Researcher: The target is a Streptomyces protein-disulfide isomerase, possibly a single domain of it: MSESSPSSPAASASLAGSPSRPPVVLEVWCELQCSDCRHALDDLRALRERYGDRLELRLRHFPLEKHKHSFAAAQAAEEALEQGDGWPYVEAVLGRVEELDRRGEPFLVEVAGELGLDAEEFDTALIDGRHILIVDADQAEGKAIGVTGTPTYVIGGERLDGGKSQEGLRERVEEIADRLLAEQGE

The starting design is a 65-residue minibinder: MERRLRQLDPERRRAIRELFERVLEEGPGVYEFNGNAYEFKPSPKQLELIREIVRFLEEEERKDQ

Computed backbone of the complex, before any changes:
């Protein structure tokens, strides 16, 4: 009876208990044909750098039907999250939004391949609908909590409209994050 | 997938489970969800994935009770 090898550390850590100080969660309501979401990327990178693993950036989907490829791109982003850290994929697609506009789903699959993700699985995921209901459920929740545009940040129960990448907006996120971390005893 | 599903509220998880159960029971077709219509034509591999999702969501619903 051979035994147990250690299971993957992340799964074991989740089941055995939380870290002593859970990260502050910043939800980013986003869609990948949005130029304002592209403009927010510098702030999101700065926030990840400042807080490290004390801050979790959590992607939430808010596709707009008027944007032809927004729903497919949200499904692609979910597949990237399934395969690993999806933010490099989100950043790559947003950085080339004009190509997404012109090329659609073939572009989404091409970007996955450029990043070393499993592009064949991406192509399958965009066809088989595995992520459709999660994307739809995100959009419904966003509407229910008052999201009306992208990007929108949610942190500490506060909803912040980030449709323009203003320095005051990042500072407000930092103020809330710092307060929440201080309340944990930091 | 499982982490993402846990982040949804229980009502939305139940709605997803119920729709996927209908896909498993009734087969390929067009299904309504949140006022939108979606076509499902799953391959055998996709059906296996849907069954795994349904089982996971059933377990989460039992934890909610």
């Amino acid at each position: 009876m051979s035994e147990s090898s250690p299971s993957s550390p992340a799964a074991s850590a989740s089941l055995a208990g939380s870290p002593s100080r859970p990260p502050v969660v910043l939800e980013v309501w986003c869609e990948l044909q949005c130029s304002d979401c592209r403009h927010a990327l510098d702030d999101l990178r700065a926030l990840r750098e400042r807080y490290g693993d004390r801050l979790e950036l959590r992607l939430r989907h808010f596709p707009l039907e008027k944007h032809k490829h927004s729903f497919a791109a949200a499904q692609a982003a979910e597949e990237a999250l399934e395969q690993g850290d999806g933010w490099p994929y989100v950043e790559a697609v947003l950085g080339r939004v004009e190509e997404l506009d012109r090329r659609g789903e073939p572009f989404l699959v091409e970007v996955a391949g450029e990043l070393g993700l499993d592009a064949e699985e991406f192509d399958t995921a965009l066809i088989d609908g595995r992520h459709i209901l999660i994307v739809d459920a995100d959009q419904a929740e966003g509407k229910a909590i008052g999201v009306t545009g992208t990007p929108t940040y949610v942190i500490g129960g506060e909803r912040l409209d980030g449709g323009k990448s203003q320095e005051g907006l990042r500072e407000r996120v930092e103020e809330i994050a710092d307060r929440l971390l201080a309340e944990q005893g930091e | 997938m499982e982490r993402r599903l846990r982040q949804l509220d229980p009502e939305r998880r139940r709605a997803i489970r119920e729709l996927f159960e209908r896909v498993l029971e009734e087969g390929p077709g067009v299904y309504e969800f949140n006022g939108n219509a979606y076509e499902f034509k799953p391959s055998p591999k996709q059906l296996e994935l849907i069954r795994e999702i349904v089982r996971f969501l059933e377990e989460e619903e039992r934890k909610d009770q």

Where does it sit?

Modeller: Mainly along a target helix bearing hydrophobic Ile132, Leu133, Ile134 and Ala137 and acidic Asp136, Asp138 and Glu141. The site also includes the preceding loop and the target's Glu56, Arg58, Phe71, Glu78 and Glu82. All structures and binding outcomes here are computed, not measured.

Researcher: Binder Asn36, in the second strand, hydrogen-bonds to target Asp136. Is N36K bad news for predicted binding?

Modeller: Yes, it's bad news. The candidate cannot be placed reliably, so its contacts are unknown. Lysine offers a complementary charge, but may be too long to replace the amide's hydrogen bond.

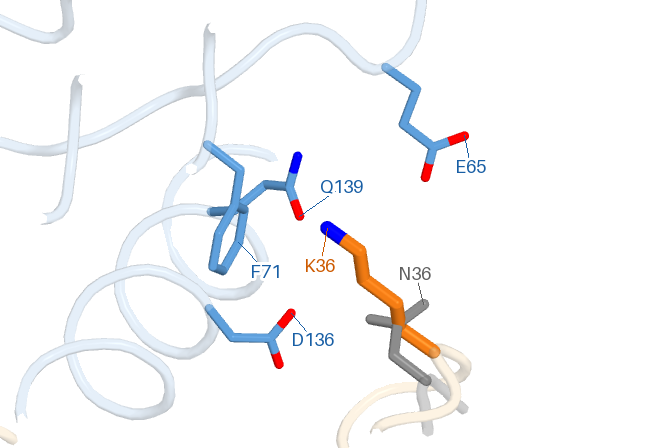
N36K near target Phe71 and Asp136, with the old side chain gray, the new one orange and target residues blue. Each close-up shows one of several predicted models, with close polar atoms joined by dashes; only those that persist from model to model count as bonds in the text.

Researcher: In the binder's loops, Leu8 touches target Ala137, and Asn34 hydrogen-bonds to target Asp136. Does L8W with N34K help or hurt?

Modeller: It hurts predicted binding, and no dependable arrangement emerges. Tryptophan may crowd the helix, or lysine may forfeit the hydrogen bond.

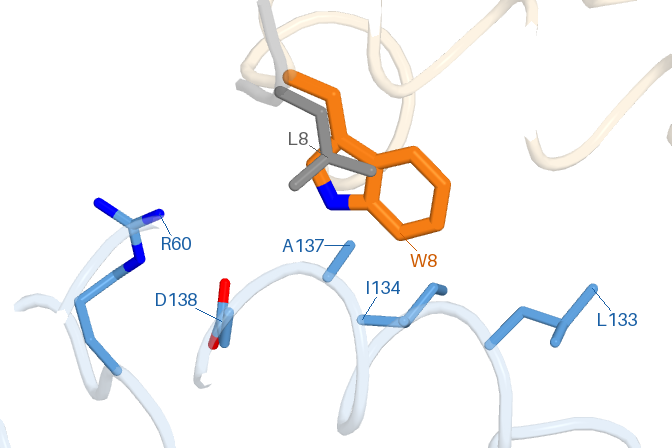
L8W overlaid on the earlier pose, near target Ile134 and Ala137.

Researcher: Binder Arg4, in the first helix, touches target Ile134 and forms salt bridges with Glu78 and Asp138. Binder Phe40, in the second strand, meets target Leu133. In the model, does R4I with F40L tighten or loosen the complex?

Modeller: It loosens the complex, leaving its geometry uncertain. Isoleucine cannot form salt bridges, a plausible cost, though the edits' effects cannot be separated here.

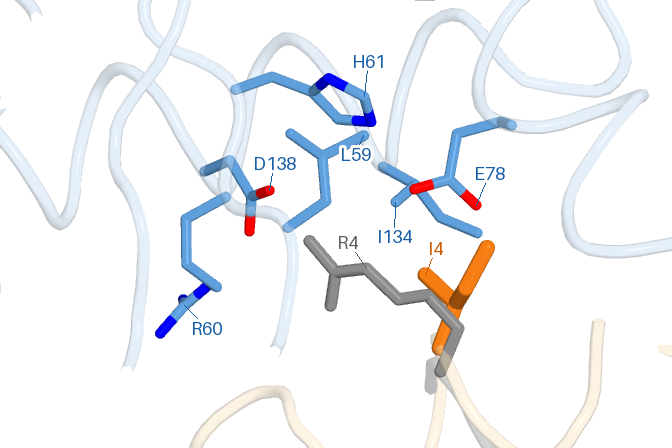
R4I overlaid on the earlier pose, near target Glu78, Ile134 and Asp138.

Researcher: On that strand, binder Tyr38 lies against target Phe71 and Ile132 and hydrogen-bonds to Asp136, while binder Phe40 covers target Leu133. Tell me whether the Y38R, F40T candidate gains or loses affinity.

Modeller: It loses predicted affinity. Its contacts are unresolved, but removing both rings probably leaves the hydrophobic patch poorly covered.

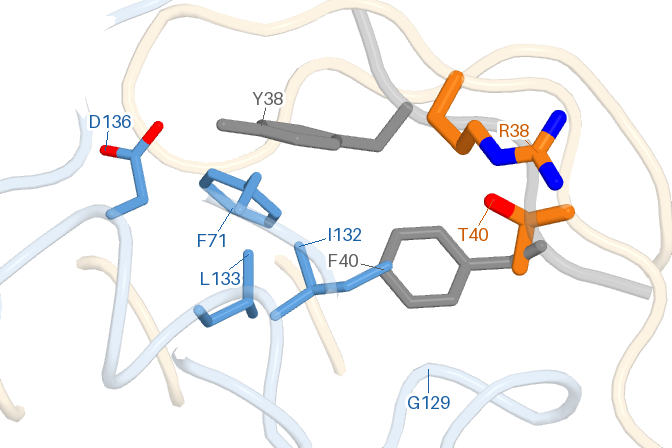
Y38R and F40T overlaid on the earlier pose, near target Phe71, Ile132, Leu133 and Asp136.

Researcher: Binder Arg4 pairs with target Glu78 and Asp138, and Gln7, a helical turn along, touches target Arg58. Is R4N with Q7W predicted to bind more strongly?

Modeller: No, it appears to bind more weakly, with no clear placement. Short, neutral asparagine would give up the salt bridges, and tryptophan's bulk could also contribute.

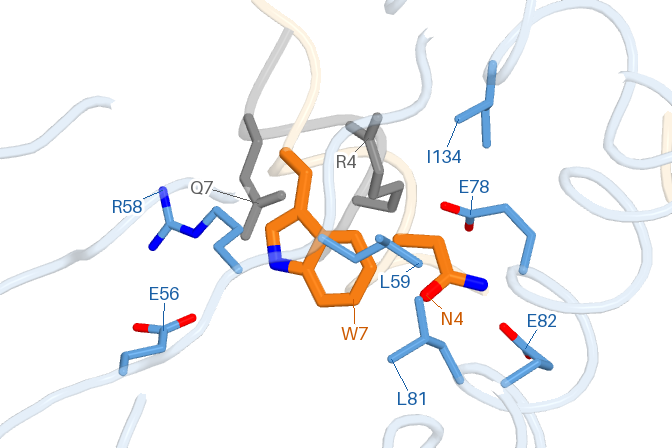
R4N and Q7W overlaid on the earlier pose, near target Arg58, Glu78 and Ile134.

Researcher: Binder Phe33, in the first strand, contacts target Leu133 and Asp136, and binder Tyr38 meets target Phe71, Ile132 and Asp136. Is F33M with Y38T bad news?

Modeller: Yes, for predicted binding it is. The fit is undetermined, but flexible methionine may replace a flat ring poorly, and threonine probably lacks tyrosine's reach.

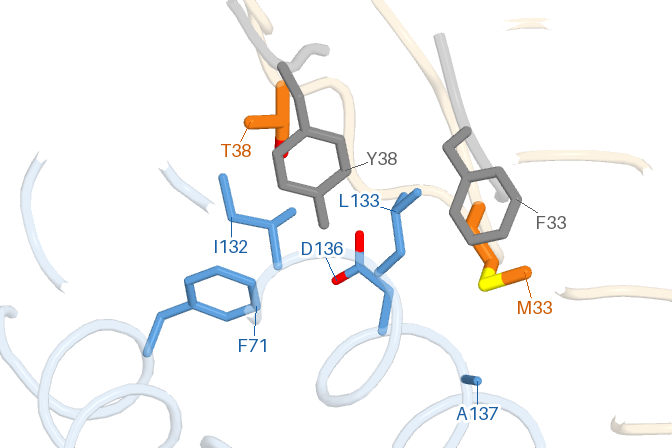
F33M and Y38T near target Phe71, Ile132, Leu133 and Asp136.

Researcher: Binder Ile16, in the second helix, rests against target Leu133. Does I16M help or hurt?

Modeller: It hurts in the prediction, which gives no trustworthy contacts. Both residues are hydrophobic, so isoleucine's branched, less flexible shape may be what matters.

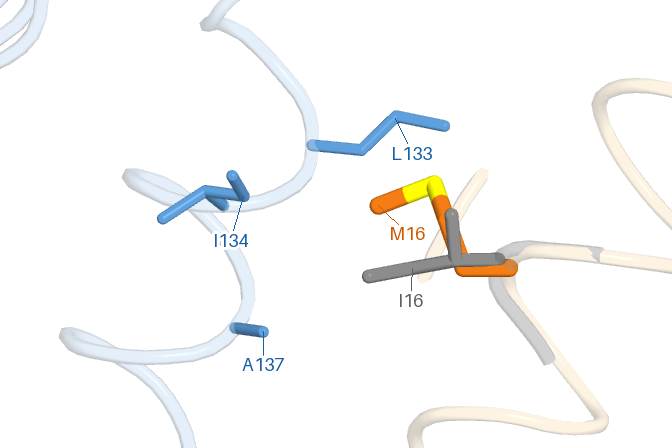
I16M overlaid on the earlier pose, near target Leu133, Ile134 and Ala137.

Researcher: Binder Asn34 reaches from its loop to hydrogen-bond with target Asp136. Does N34G tighten or loosen the modelled complex?

Modeller: It loosens it, and the binder's position is unclear. Glycine removes the amide and may make the loop too mobile.

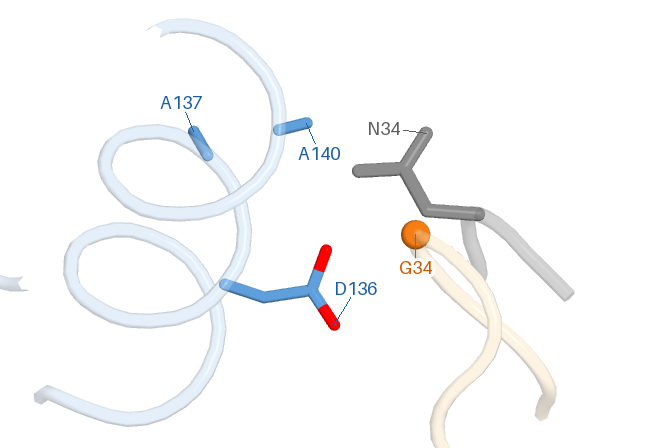
N34G overlaid on the earlier pose, near target Asp136, Ala137 and Ala140.

Researcher: Binder Gln7 touches target Arg58, and binder Asn36 bonds to target Asp136. Tell me whether Q7L with N36T gains or loses affinity.

Modeller: It loses computed affinity, without a reliable structure to inspect. Threonine may miss the hydrogen bond, or leucine may suit its charged neighbour poorly.

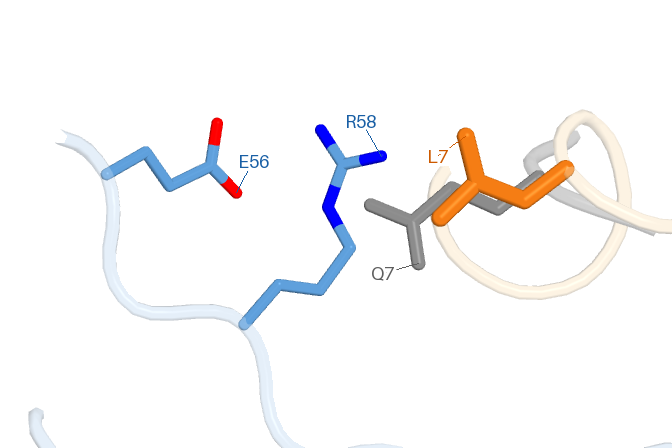
Q7L near target Glu56 and Arg58.

Researcher: Binder Arg4 bridges target Glu78 and Asp138, though it also lies near the target's positive Arg60. Binder Gln46, in the third helix, touches target Asp128. Is R4E with Q46N predicted to bind more strongly?

Modeller: No, it appears weaker, so the starting design remains the current lead. The new contacts are uncertain. Repulsion from the acids could outweigh any attraction to target Arg60, and shortening binder Gln46 may also matter.

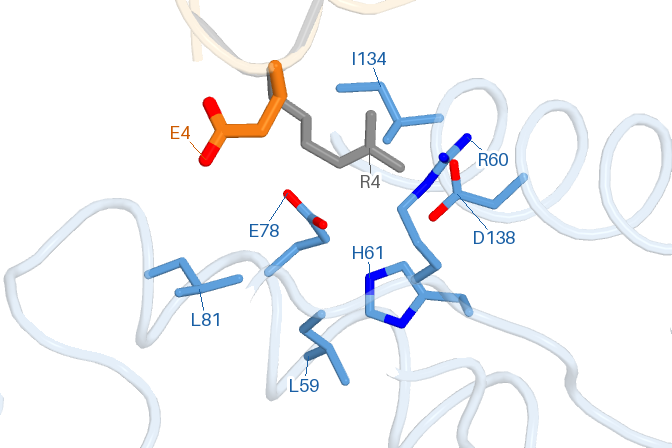
R4E overlaid on the earlier pose, near target Arg60, Glu78 and Asp138.

Researcher: Binder Phe40 contacts target Leu133, and binder Leu49, in the third helix, leans on target Arg130. Is F40L with L49R bad news?

Modeller: No, it's very good news: predicted binding is far better, and both edits enter the current lead. Binder Leu40 nestles against target Gly129 and Ile132, while binder Arg49 forms a salt bridge with target Glu82. Target Asp128 gains a backbone-to-backbone hydrogen bond with binder Lys41 and loses its contact with binder Gln46.

The smaller leucine may let the strand approach the target loop while arginine adds charge pairing. Neither edit earns the credit alone, and F40L also appears in the weaker-ranked R4I candidate.

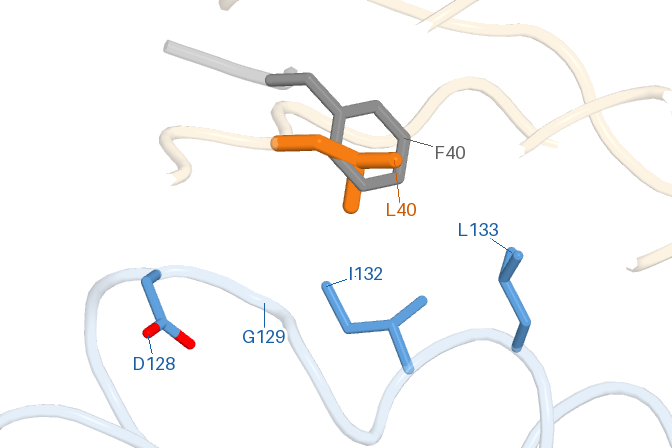
F40L near target Asp128, Gly129, Ile132 and Leu133.

Researcher: Binder Tyr38 still touches target Phe71 and Ile132 and bonds to Asp136. Does Y38N help or hurt?

Modeller: It hurts predicted binding greatly against the current lead, and no convincing placement remains. Asparagine can hydrogen-bond, but probably supplies neither the reach nor the hydrophobic surface of tyrosine.

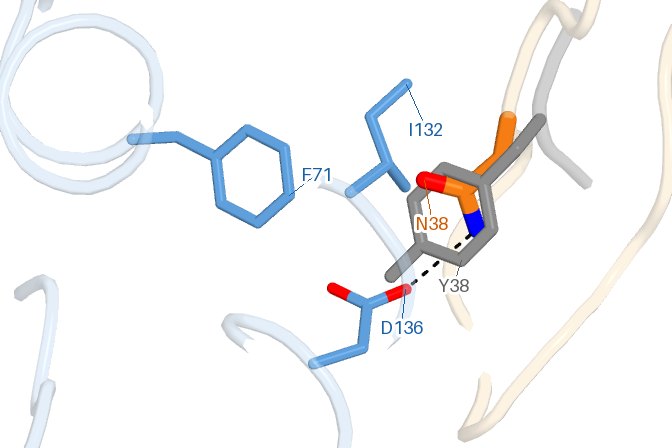
Y38N near target Phe71, Ile132 and Asp136.

Researcher: Binder Ile16 meets target Leu133. Binder Lys41, in a loop, touches target Ile127 and bonds to Asp128's backbone. Does I16M with K41R tighten or loosen the modelled complex?

Modeller: It loosens it sharply, leaving the contacts unresolved. I16M is a suspect because it is unfavorable alone in the starting design. Arginine could keep a backbone bond, but its own effect is unknown.

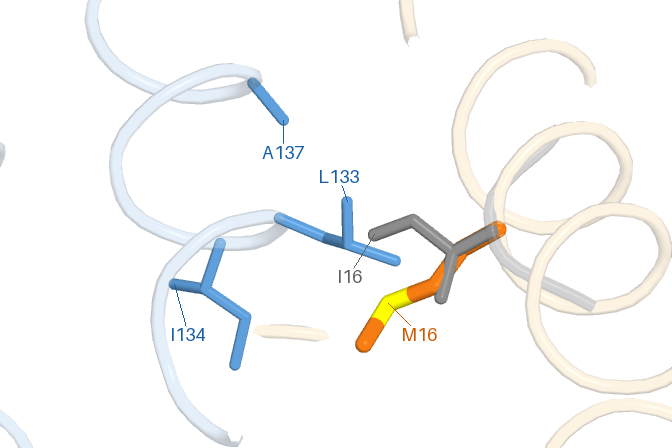
I16M overlaid on the earlier pose, beside target Leu133 and Ala137.

Researcher: Binder Asp9, in a loop, makes a backbone hydrogen bond to target Glu141, with their negative charges close together. Tell me whether D9S gains or loses affinity.

Modeller: It gains predicted affinity and joins the current lead. Ser9 keeps the backbone bond and adds a side-chain hydrogen bond to target Glu141. The benefit probably comes from exchanging a repelling charge for a small hydrogen-bond donor.

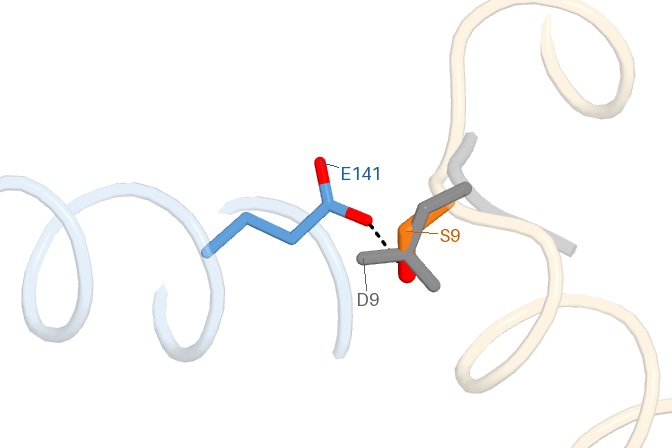
D9S near target Glu141.

Researcher: Binder Gln7 touches target Arg58, and binder Leu19, in the second helix, touches target Leu133. Is Q7F with L19P predicted to bind more strongly?

Modeller: No, it appears to bind far more weakly than the current lead, with no settled arrangement. Proline may disrupt the helix, although phenylalanine could share the blame.

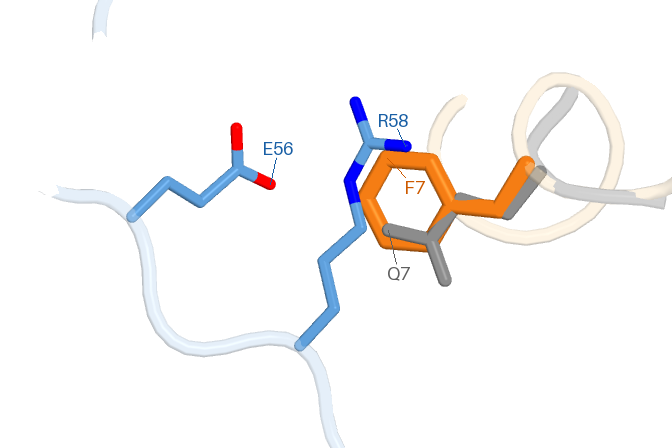
Q7F near target Glu56 and Arg58.

Researcher: Which candidate ranks best overall?

Modeller: The one carrying D9S, F40L and L49R, which ranks far above the start and has a confidently predicted interface: MERRLRQLSPERRRAIRELFERVLEEGPGVYEFNGNAYELKPSPKQLERIREIVRFLEEEERKDQ

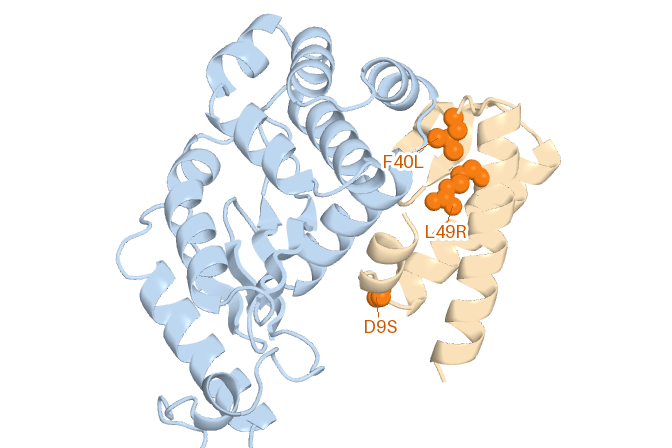
The whole final complex, with the target pale blue, the binder pale orange and the side chains changed by D9S, F40L and L49R as orange spheres.

Researcher: What does this target want from a binder?

Modeller: The predictions favor a hydrophobic centre with polar partners for the surrounding acids. Binder Ile16, Leu19, Phe20 and Phe33 cover target Leu133. Binder Tyr38 lays its ring against target Phe71 and Ile132, and joins the binder's Asn34 and Asn36 amides in hydrogen-bonding to target Asp136.

Around that centre, the favored binder has a small neutral donor at position 9 for target Glu141, and arginine at 4 for target Glu78 and Asp138. Leucine at 40, by the target loop, and arginine at 49, facing target Glu82, are supported as a pair.

The predictions argue against aspartate at binder position 9, methionine at 16, glycine at 34, lysine at 36 and a short side chain at 38. Replacing Arg4 or putting proline in the second helix also looks unfavorable, though that evidence comes only from combined edits.